# Learning from mutations in a minibinder against a YgjP-like metallopeptidase domain

The target is the YgjP-like metallopeptidase domain-containing protein from *Ferrovum* sp.

Target sequence: MRLSLDSGPTRLEGEVLYLNPGRGDITVALQRWYQAQALPFFLPRVAHYAGQLGVPLPAVALSNARRRWGSCHARGMIRLNWRLLKASLAEMDYVIAHEVAHLRHMNHGPTFRETLQCLYPNHAEAHRTLRERGFLYHAF

Starting minibinder sequence: NFVEELAEAARRGDLEEMRRVVAKYFGEKLAEKFVRAFLDLEEDDEDPAIWFAWLVEDKSGRQYILVFYYNAKDNDADAKLYRVS

A model of the two together, with the target as the first chain:
Amino acid sequence: MRLSLDSGPTRLEGEVLYLNPGRGDITVALQRWYQAQALPFFLPRVAHYAGQLGVPLPAVALSNARRRWGSCHARGMIRLNWRLLKASLAEMDYVIAHEVAHLRHMNHGPTFRETLQCLYPNHAEAHRTLRERGFLYHAF
Amino acid sequence: NFVEELAEAARRGDLEEMRRVVAKYFGEKLAEKFVRAFLDLEEDDEDPAIWFAWLVEDKSGRQYILVFYYNAKDNDADAKLYRVS
């Protein structure tokens, strides 16, 4: 995806994002655009894994944290880092499946690991690549 | 009109009005869950923005996805409601 600054509405046309920061910081405007795309993109995937687990679709919020990709609150809210939009689909699915598994198991014990394996069998490989590439997604 | 009413209440920073708007369209039980979730969100030091989405059901049993945005730093807010059923 290429970035072009523009005075019209912020829009994605082909592989070019025409970004209108107005008088604001370009990085802030770009982050806001990613955040606006994030939940509509994440929510169907959360629903897929929640359905496999047999639980209702949880509340989902975004996170801007620099030290984690997701979390699950004791009341069942899932937070997902908006920077996951920059990651591969395999890496995104790993994080989502991981947090959905917490809806049944708050600890990373054997039952959690079994649930995660069922939801996303390729979780170990996706976890590894995310650890290797994560710094690239945090570049801004 | 729900999304406009909710967004306007949020731009005024009026949490009780936000609760009342949710209650009007989706009932008191959901309104309390909405407010609790809103209050439980921790603000990131780098971004004061809150984004969340919820599966909601109105009084007639129709289901929607509510996507809600709020930024306390500039009082900007927006809401969208997507019919599921």

Structures and outcomes alike are computed, not measured: every effect reported here rests on an interface score from a structure prediction model.

## 1. Y69D

Q: Tyr69 sits on the binder's second strand, where it only grazes the target's Arg32. What happens when a mutation puts an acid opposite that arginine?

A: Predicted affinity decreases, and the parent stays as it was. Asp69 has no reliably modelled position, so the hoped-for charge pairing can't be confirmed. Losing the large aromatic ring may cost more than the new negative charge returns.

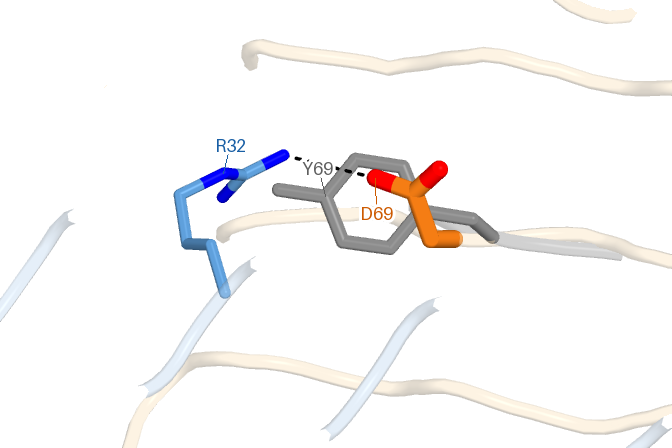
Y69D near the target's Arg32, with the old side chain in gray, the new one in orange and the target residue in blue. In every panel, a dashed line is a polar contact in that particular model; the text counts only contacts that most of the models share.

## 2. D40Q and F52W

Q: On binder helix 3, Asp40 forms a salt bridge with the target's Arg75. On strand 1, Phe52 packs against the target's Ala61. Can glutamine and tryptophan take over?

A: This variant is inferior by the score, so the parent is kept. Neither new side chain is placed with confidence. Glutamine is neutral and cannot form a salt bridge, while tryptophan is bulkier than phenylalanine. Either change could be responsible, and the pair doesn't tell us which.

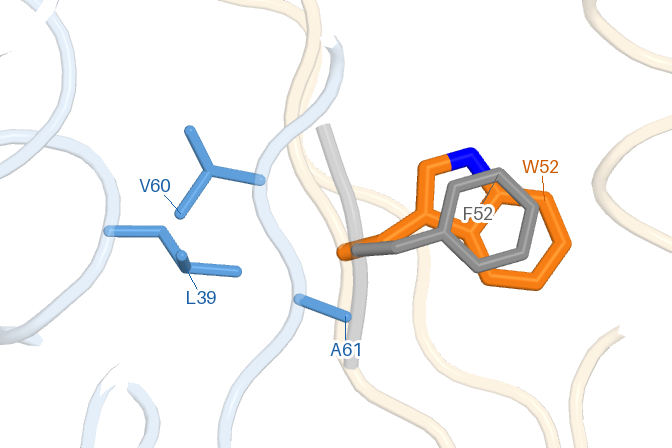
F52W, drawn with Leu39, Val60 and Ala61 of the target.

## 3. W51F and N71L

Q: Trp51, on binder strand 1, packs on the target's Gln35, Ala36 and Leu62, and its backbone hydrogen-bonds with Leu62. Asn71, on strand 2, makes slight contact with the target's Arg32. Do a smaller ring and a greasy side chain serve as well?

A: Predicted binding is weaker, and the parent remains. The model gives no trustworthy placement for Phe51 or Leu71. Phenylalanine offers less surface than tryptophan, which may matter here, but the double mutation leaves the blame shared.

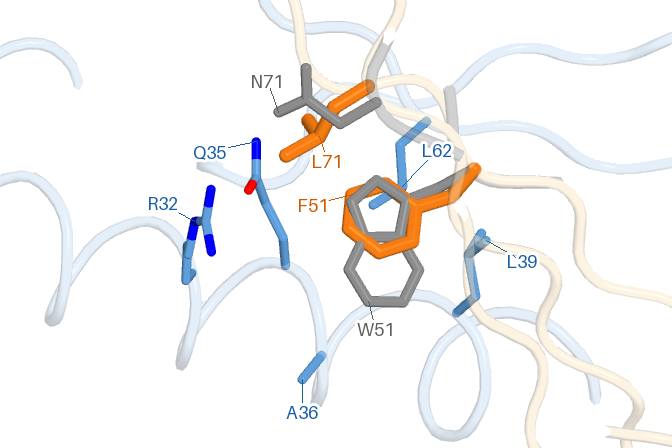
W51F and N71L, with Arg32, Gln35, Ala36, Leu39 and Leu62 of the target.

## 4. D40T and Y69E

Q: Asp40 is still paired with the target's Arg75, and Tyr69 still lies lightly against Arg32. What if the first becomes a short neutral residue and the second an acid?

A: The two mutations together are expected to reduce affinity, so they are not carried forward. Both new residues lack a dependable pose. Threonine has no charge to offer Arg75, a likely handicap, though the loss of the tyrosine ring may contribute too.

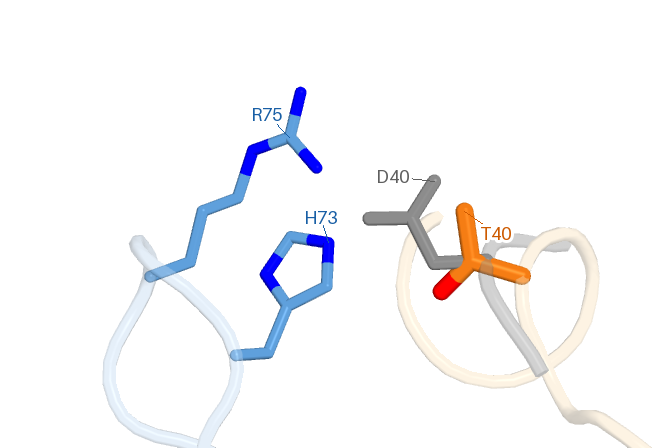
D40T, laid onto the earlier design's pose, near His73 and Arg75 of the target.

## 5. I65M

Q: Ile65, on binder strand 2, makes only marginal contact with the target's Leu43. Does a longer, more flexible hydrophobic side chain do more?

A: Yes: predicted affinity increases, and this variant becomes the parent. Met65 packs on the target's Pro40 and Leu43. Nearby, binder Val67 now meets Leu39 and Pro40, while Ala53 trades Leu43 for Leu39. The extra length of methionine probably helps it cover this greasy patch.

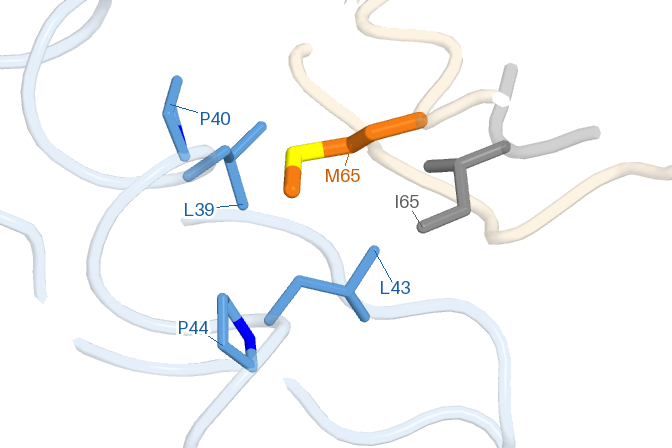
I65M against Leu39, Pro40, Leu43 and Pro44 of the target.

## 6. W51D

Q: In the new parent, Trp51 packs on the target's Gln35, Ala36 and Leu62, hydrogen-bonds to Gln35, and keeps its backbone hydrogen bond with Leu62. Could a small acid hold this place on strand 1?

A: Predicted binding is much weaker, and the parent stands. Asp51 cannot be positioned with confidence. A small charged side chain likely can't replace a broad aromatic one beside Ala36 and Leu62.

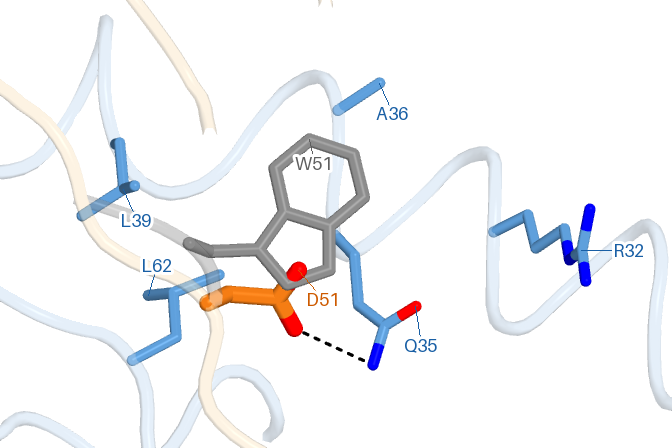
W51D, with Arg32, Gln35, Ala36, Leu39 and Leu62 of the target.

## 7. L55Y

Q: Leu55, on binder strand 1, packs on the target's Leu57 alone. What does a larger aromatic residue do there?

A: It is expected to enhance affinity by a large margin, and the variant is the new parent. Tyr55 keeps Leu57 and adds the target's Leu43 and Ala47. Elsewhere, binder Tyr69 gains a hydrogen bond to Arg32. The likely reason for the gain is size: the ring covers more hydrophobic surface than leucine does.

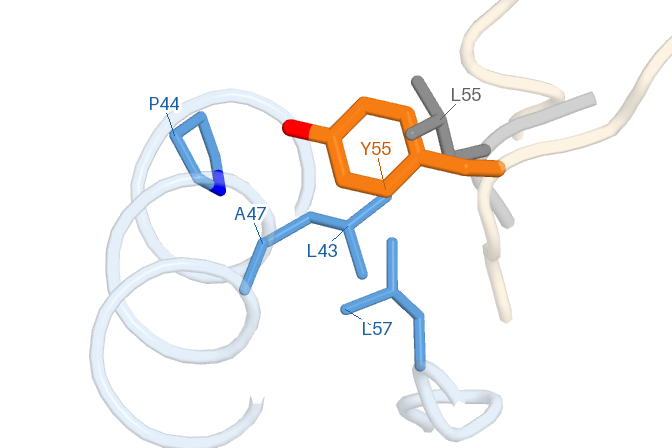
L55Y among Leu43, Pro44, Ala47 and Leu57 of the target.

## 8. L41F and E46L

Q: Leu41, on binder helix 3, packs on the target's Ala61, Met77 and Arg79. Glu46, in a loop, hydrogen-bonds to the target's Ser63. How does the interface take a bulkier residue at the first and a hydrophobic one at the second?

A: Badly: the variant is far inferior by the score, and the parent is retained. Phe41 touches only Ala61, and Leu46 has no lasting contact with the target. Binder Arg36 also loses its packing on Arg75, and Tyr69 its hydrogen bond to Arg32. Leucine's side chain cannot hydrogen-bond to Ser63, but the contributions of the two mutations can't be separated.

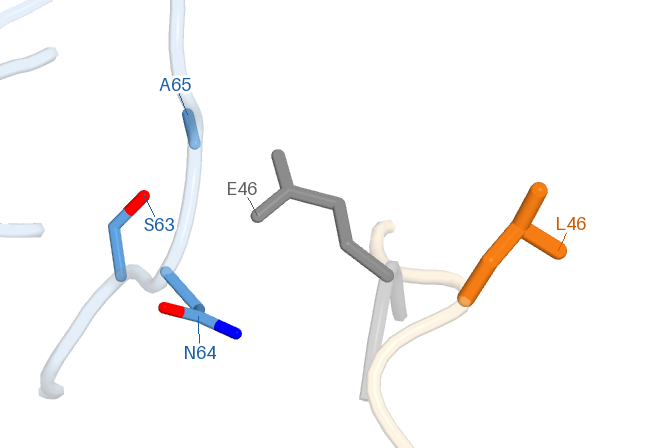
E46L near Ser63, Asn64 and Ala65 of the target.

## 9. D40L

Q: Asp40 now changes alone. It gives up its salt bridge with the target's Arg75 for a hydrophobic side chain. Is greasy contact a fair exchange?

A: Not by this prediction: affinity is expected to drop, and the parent is unchanged. Leu40 does pack on the target's His73 and Met77, but binder Arg36 no longer packs on Arg75. The lost charge pairing probably outweighs the new contacts.

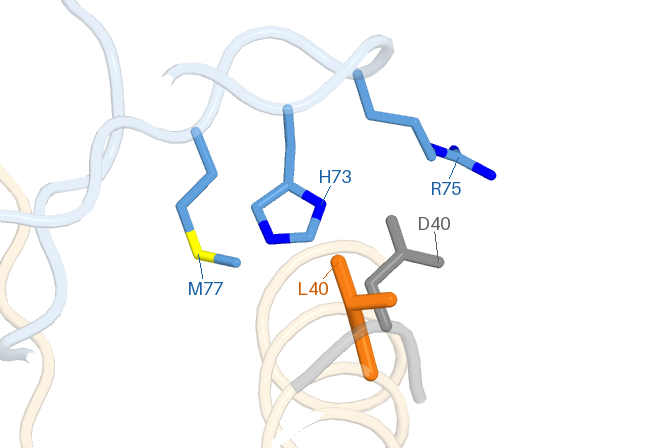
D40L beside His73, Arg75 and Met77 of the target.

## 10. A53F

Q: Ala53 sits mid-strand on binder strand 1, packing on the target's Leu39 while its backbone hydrogen-bonds with Val60. Is there space for a large ring?

A: Apparently not. Predicted affinity decreases sharply, and the parent carries on. Phe53 has no credible modelled position. The simplest inference is that the ring is too big for a spot where alanine lies close to the target.

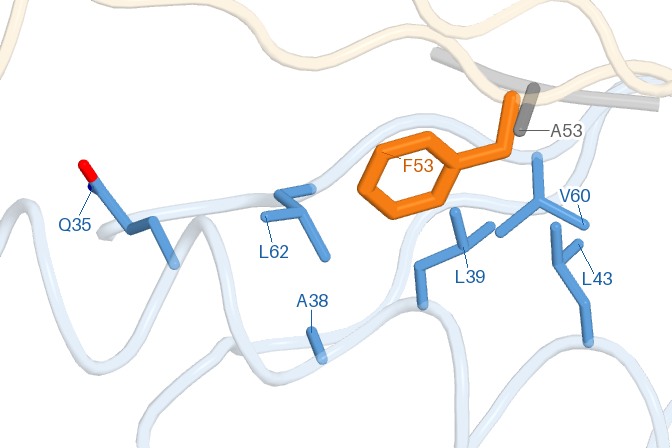
A53F, with Gln35, Ala38, Leu39, Leu43, Val60 and Leu62 of the target.

## 11. L41D

Q: Leu41 packs on the target's Ala61, Met77 and Arg79. With an arginine so near, would an acid be a better partner?

A: The score says no, emphatically; the parent stays. Asp41 does form a salt bridge with Arg79. Binder Asp45 also gains contacts with Asn64, including a hydrogen bond to its backbone, and Asp47 pairs with Arg32. Yet packing on Ala61 and Met77 disappears, as do the contacts of Arg36 with Arg75 and of Tyr69 with Arg32. A charged side chain seems a poor substitute for a hydrophobic one here.

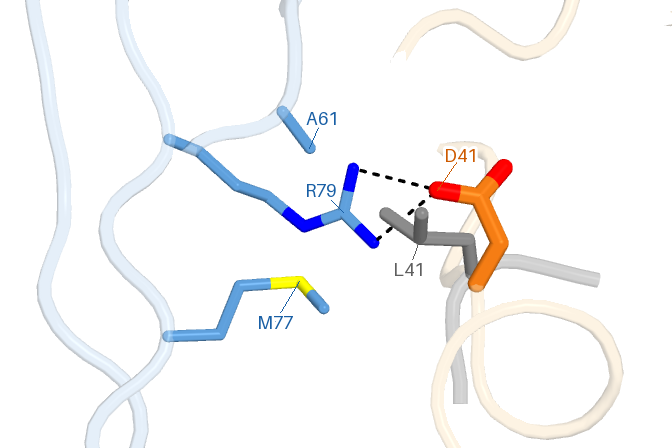
L41D near Ala61, Met77 and Arg79 of the target.

## 12. A53L

Q: Ala53 packs on the target's Leu39 and pairs through its backbone with Val60. If a ring is too much, does a branched aliphatic side chain fit?

A: This variant is also far inferior by the score, so the parent holds. Leu53 is left without a confident placement. Leucine is smaller than phenylalanine but still much larger than alanine, so crowding remains the likeliest explanation.

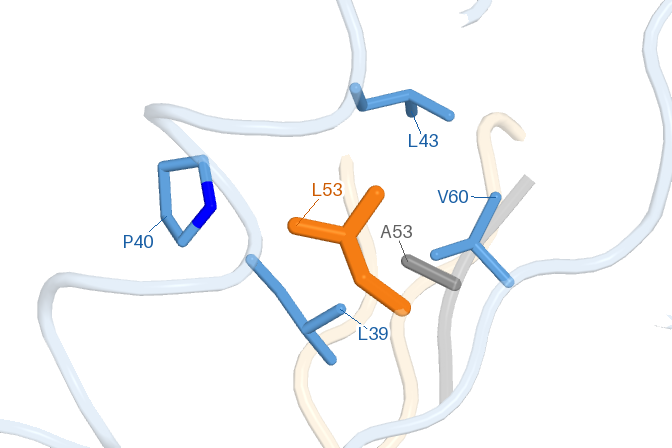
A53L, with Leu39, Pro40, Leu43 and Val60 of the target.

## 13. Y55A

Q: Tyr55 packs on the target's Leu43, Ala47 and Leu57. How much depends on that side chain?

A: A great deal, it seems: predicted binding is far weaker, and the parent keeps its tyrosine. Ala55 reaches only Leu57. Binder Ala53 picks up Leu43, but Met65 loses Pro40 and Pro44, and Leu41 loses Arg79. Alanine is probably too small to cover the surface that tyrosine covers.

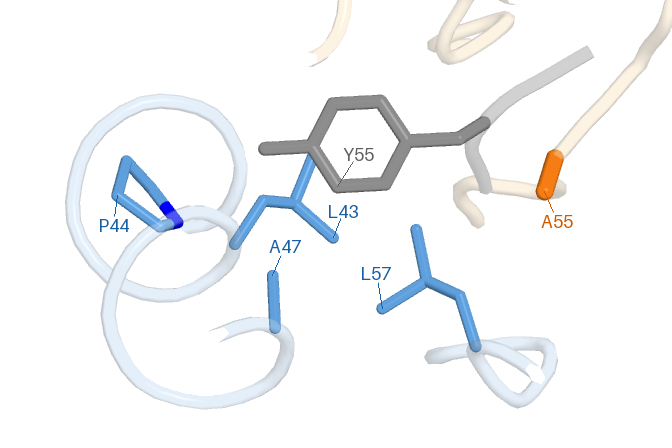
Y55A, with Leu43, Pro44, Ala47 and Leu57 of the target.

## 14. L30S and W54F

Q: Leu30, on binder helix 3, has no steady contact with the target. Trp54, on strand 1, packs on the target's Ala59. What follows from a small polar residue at one and a smaller ring at the other?

A: Together they are expected to enhance affinity, and this variant is the new parent. Phe54 still packs on Ala59. Binder Lys33 now joins it there and hydrogen-bonds to the backbone of Leu57, while Trp51 reaches Leu39. The smaller ring may leave more room for Lys33, but the gain belongs to the pair.

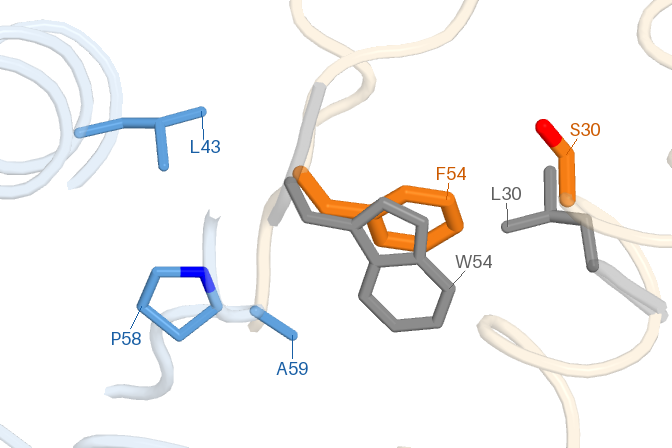
W54F and L30S, with Leu43, Pro58 and Ala59 of the target.

## 15. D44E and Y69F

Q: Asp44, on binder helix 3, forms a salt bridge with the target's Arg79, and Tyr69 packs on Arg32. What changes if each gives way to a close relative?

A: Almost nothing: predicted affinity is about level, and the parent is kept. Glu44 retains the salt bridge and also packs on Arg79, while Phe69 still packs on Arg32. The acid and the aromatic ring both persist, which may be why the score barely moves.

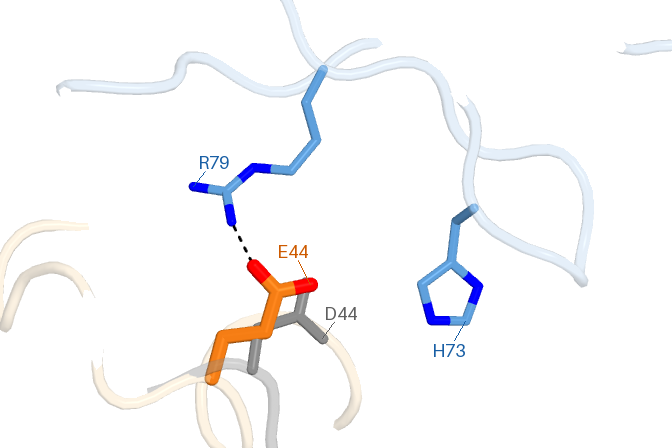
D44E near His73 and Arg79 of the target.

## 16. A53M

Q: Ala53 still packs on the target's Leu39 and shares a backbone hydrogen bond with Val60. Could methionine's flexibility let a longer side chain fit?

A: No such benefit appears. Predicted binding is much weaker, Met53 has no settled pose, and the parent remains. As with phenylalanine and leucine, added bulk is the probable problem, and flexibility doesn't rescue it.

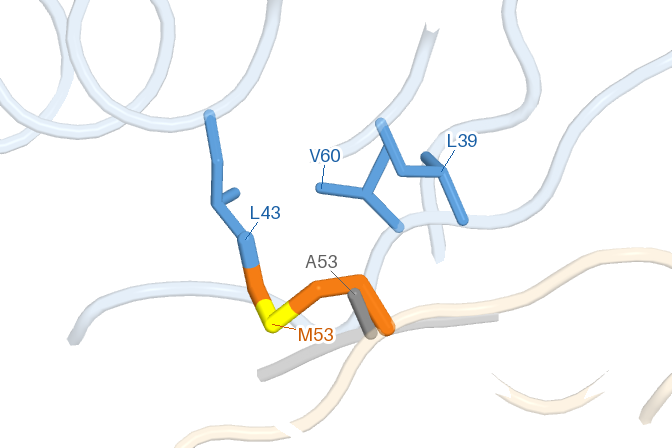
A53M, with Leu39, Leu43 and Val60 of the target.

## 17. E46Q

Q: Loop residue Glu46 hydrogen-bonds to the target's Ser63, forms a salt bridge with Arg79, and packs on both. Does removing only its charge matter?

A: The score is essentially unchanged, so the parent stays. Gln46 keeps no steady contact with the target, and binder Asp47 loses its hydrogen bond to Asn64. The contacts don't explain so mild a result; perhaps those at the loop contribute little to the prediction.

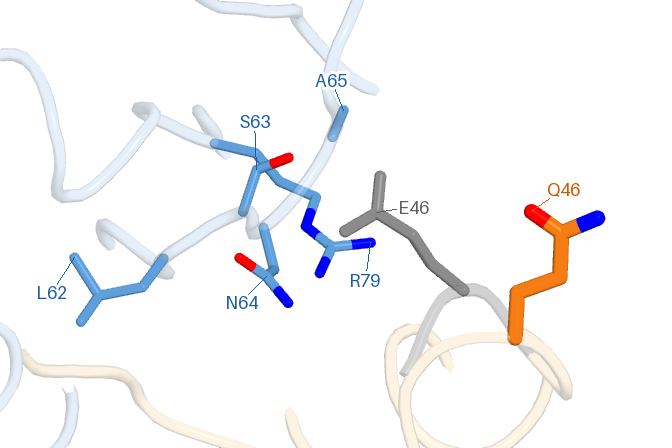
E46Q, with Leu62, Ser63, Asn64, Ala65 and Arg79 of the target.

## 18. A53L and F54M

Q: Ala53 packs on the target's Leu39 and pairs with Val60 through its backbone; its neighbor Phe54 packs on Ala59. How do two flexible aliphatic side chains fare side by side?

A: Predicted affinity falls steeply, and the parent is untouched. Neither Leu53 nor Met54 is confidently placed. A53L alone was similarly harmful in an earlier parent, so crowding at 53 may suffice to explain this. The effect of F54M stays unknown.

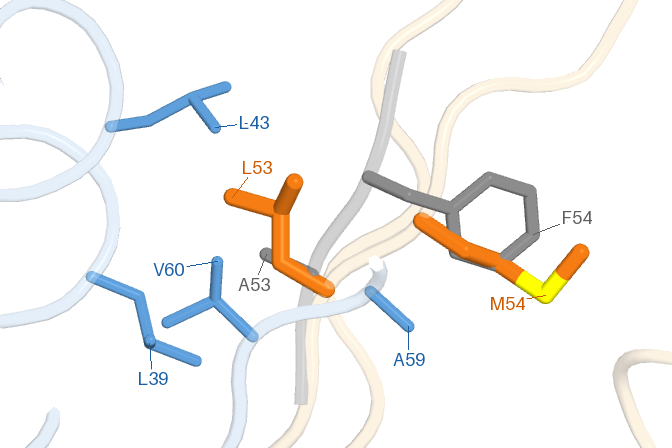
A53L and F54M, with Leu39, Leu43, Ala59 and Val60 of the target.

## 19. L41F and F52L

Q: Leu41 packs on the target's Ala61, Met77 and Arg79, and Phe52 packs on Ala61. Can the leucine and the phenylalanine swap places?

A: The swap is inferior by the score, and the parent is retained. Phe41 keeps Ala61 and Arg79 but loses Met77. Leu52 still packs on Ala61, while binder Trp51 loses Leu39. Shape may matter as well as greasiness, though the two mutations can't be judged separately.

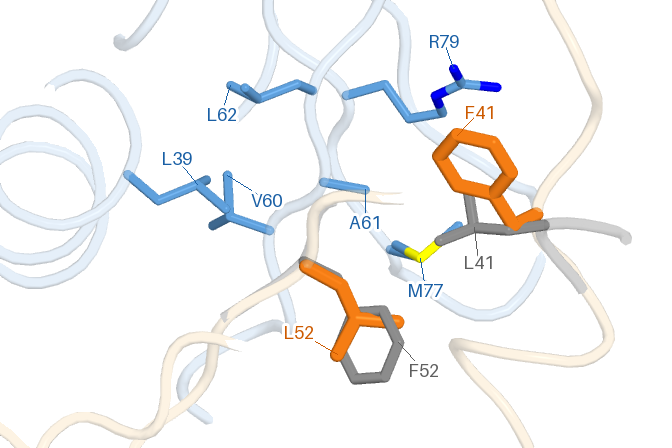
L41F and F52L, with Leu39, Val60, Ala61, Leu62, Met77 and Arg79 of the target.

## The best design

The last parent, carrying I65M, L55Y, L30S and W54F, is the overall best, with predicted affinity far above that of the starting design.

Final minibinder sequence: NFVEELAEAARRGDLEEMRRVVAKYFGEKSAEKFVRAFLDLEEDDEDPAIWFAFYVEDKSGRQYMLVFYYNAKDNDADAKLYRVS

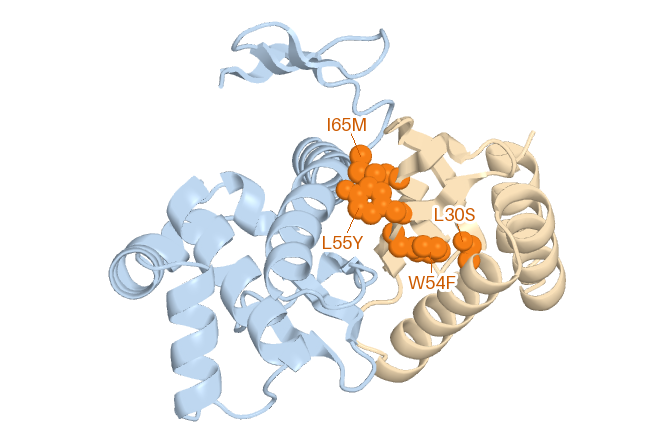
The whole final complex, target in pale blue and binder in pale orange, with side chains that differ from the start shown as orange spheres.

## What this target wants from a binder

The predictions favor a hydrophobic strand flanked by well-placed acids. At 55, a large aromatic side chain suits the target's Leu43, Ala47 and Leu57; leucine and alanine both score far lower. At 65, methionine is favored over isoleucine for reaching Pro40 and Leu43. Position 51 favors tryptophan over aspartate, and perhaps over phenylalanine, though that comparison included a second mutation.

Position 53 favors small alanine against Leu39: phenylalanine, leucine and methionine are all strongly disfavored. Leucine at 41 suits Ala61 and Met77. Aspartate there is predicted to be much worse despite its salt bridge, and phenylalanine appears only in losing pairs. Phenylalanine at 54 is promising beside Ala59, but its gain is shared with L30S.

Charge helps in particular places. Aspartate at 40 is favored opposite Arg75, with leucine worse on its own and neutral polar residues worse in pairs. An acid at 44 keeps a salt bridge with Arg79, though no variant tests its removal. Near Arg32, position 69 seems to prefer an aromatic ring to an acid. Glu46 looks replaceable by glutamine, whatever its contacts suggest.

The predictions therefore advise against bulk at 53, charge at 41 or 51, and the loss of the acid at 40. They also caution that a new salt bridge need not repay lost hydrophobic packing.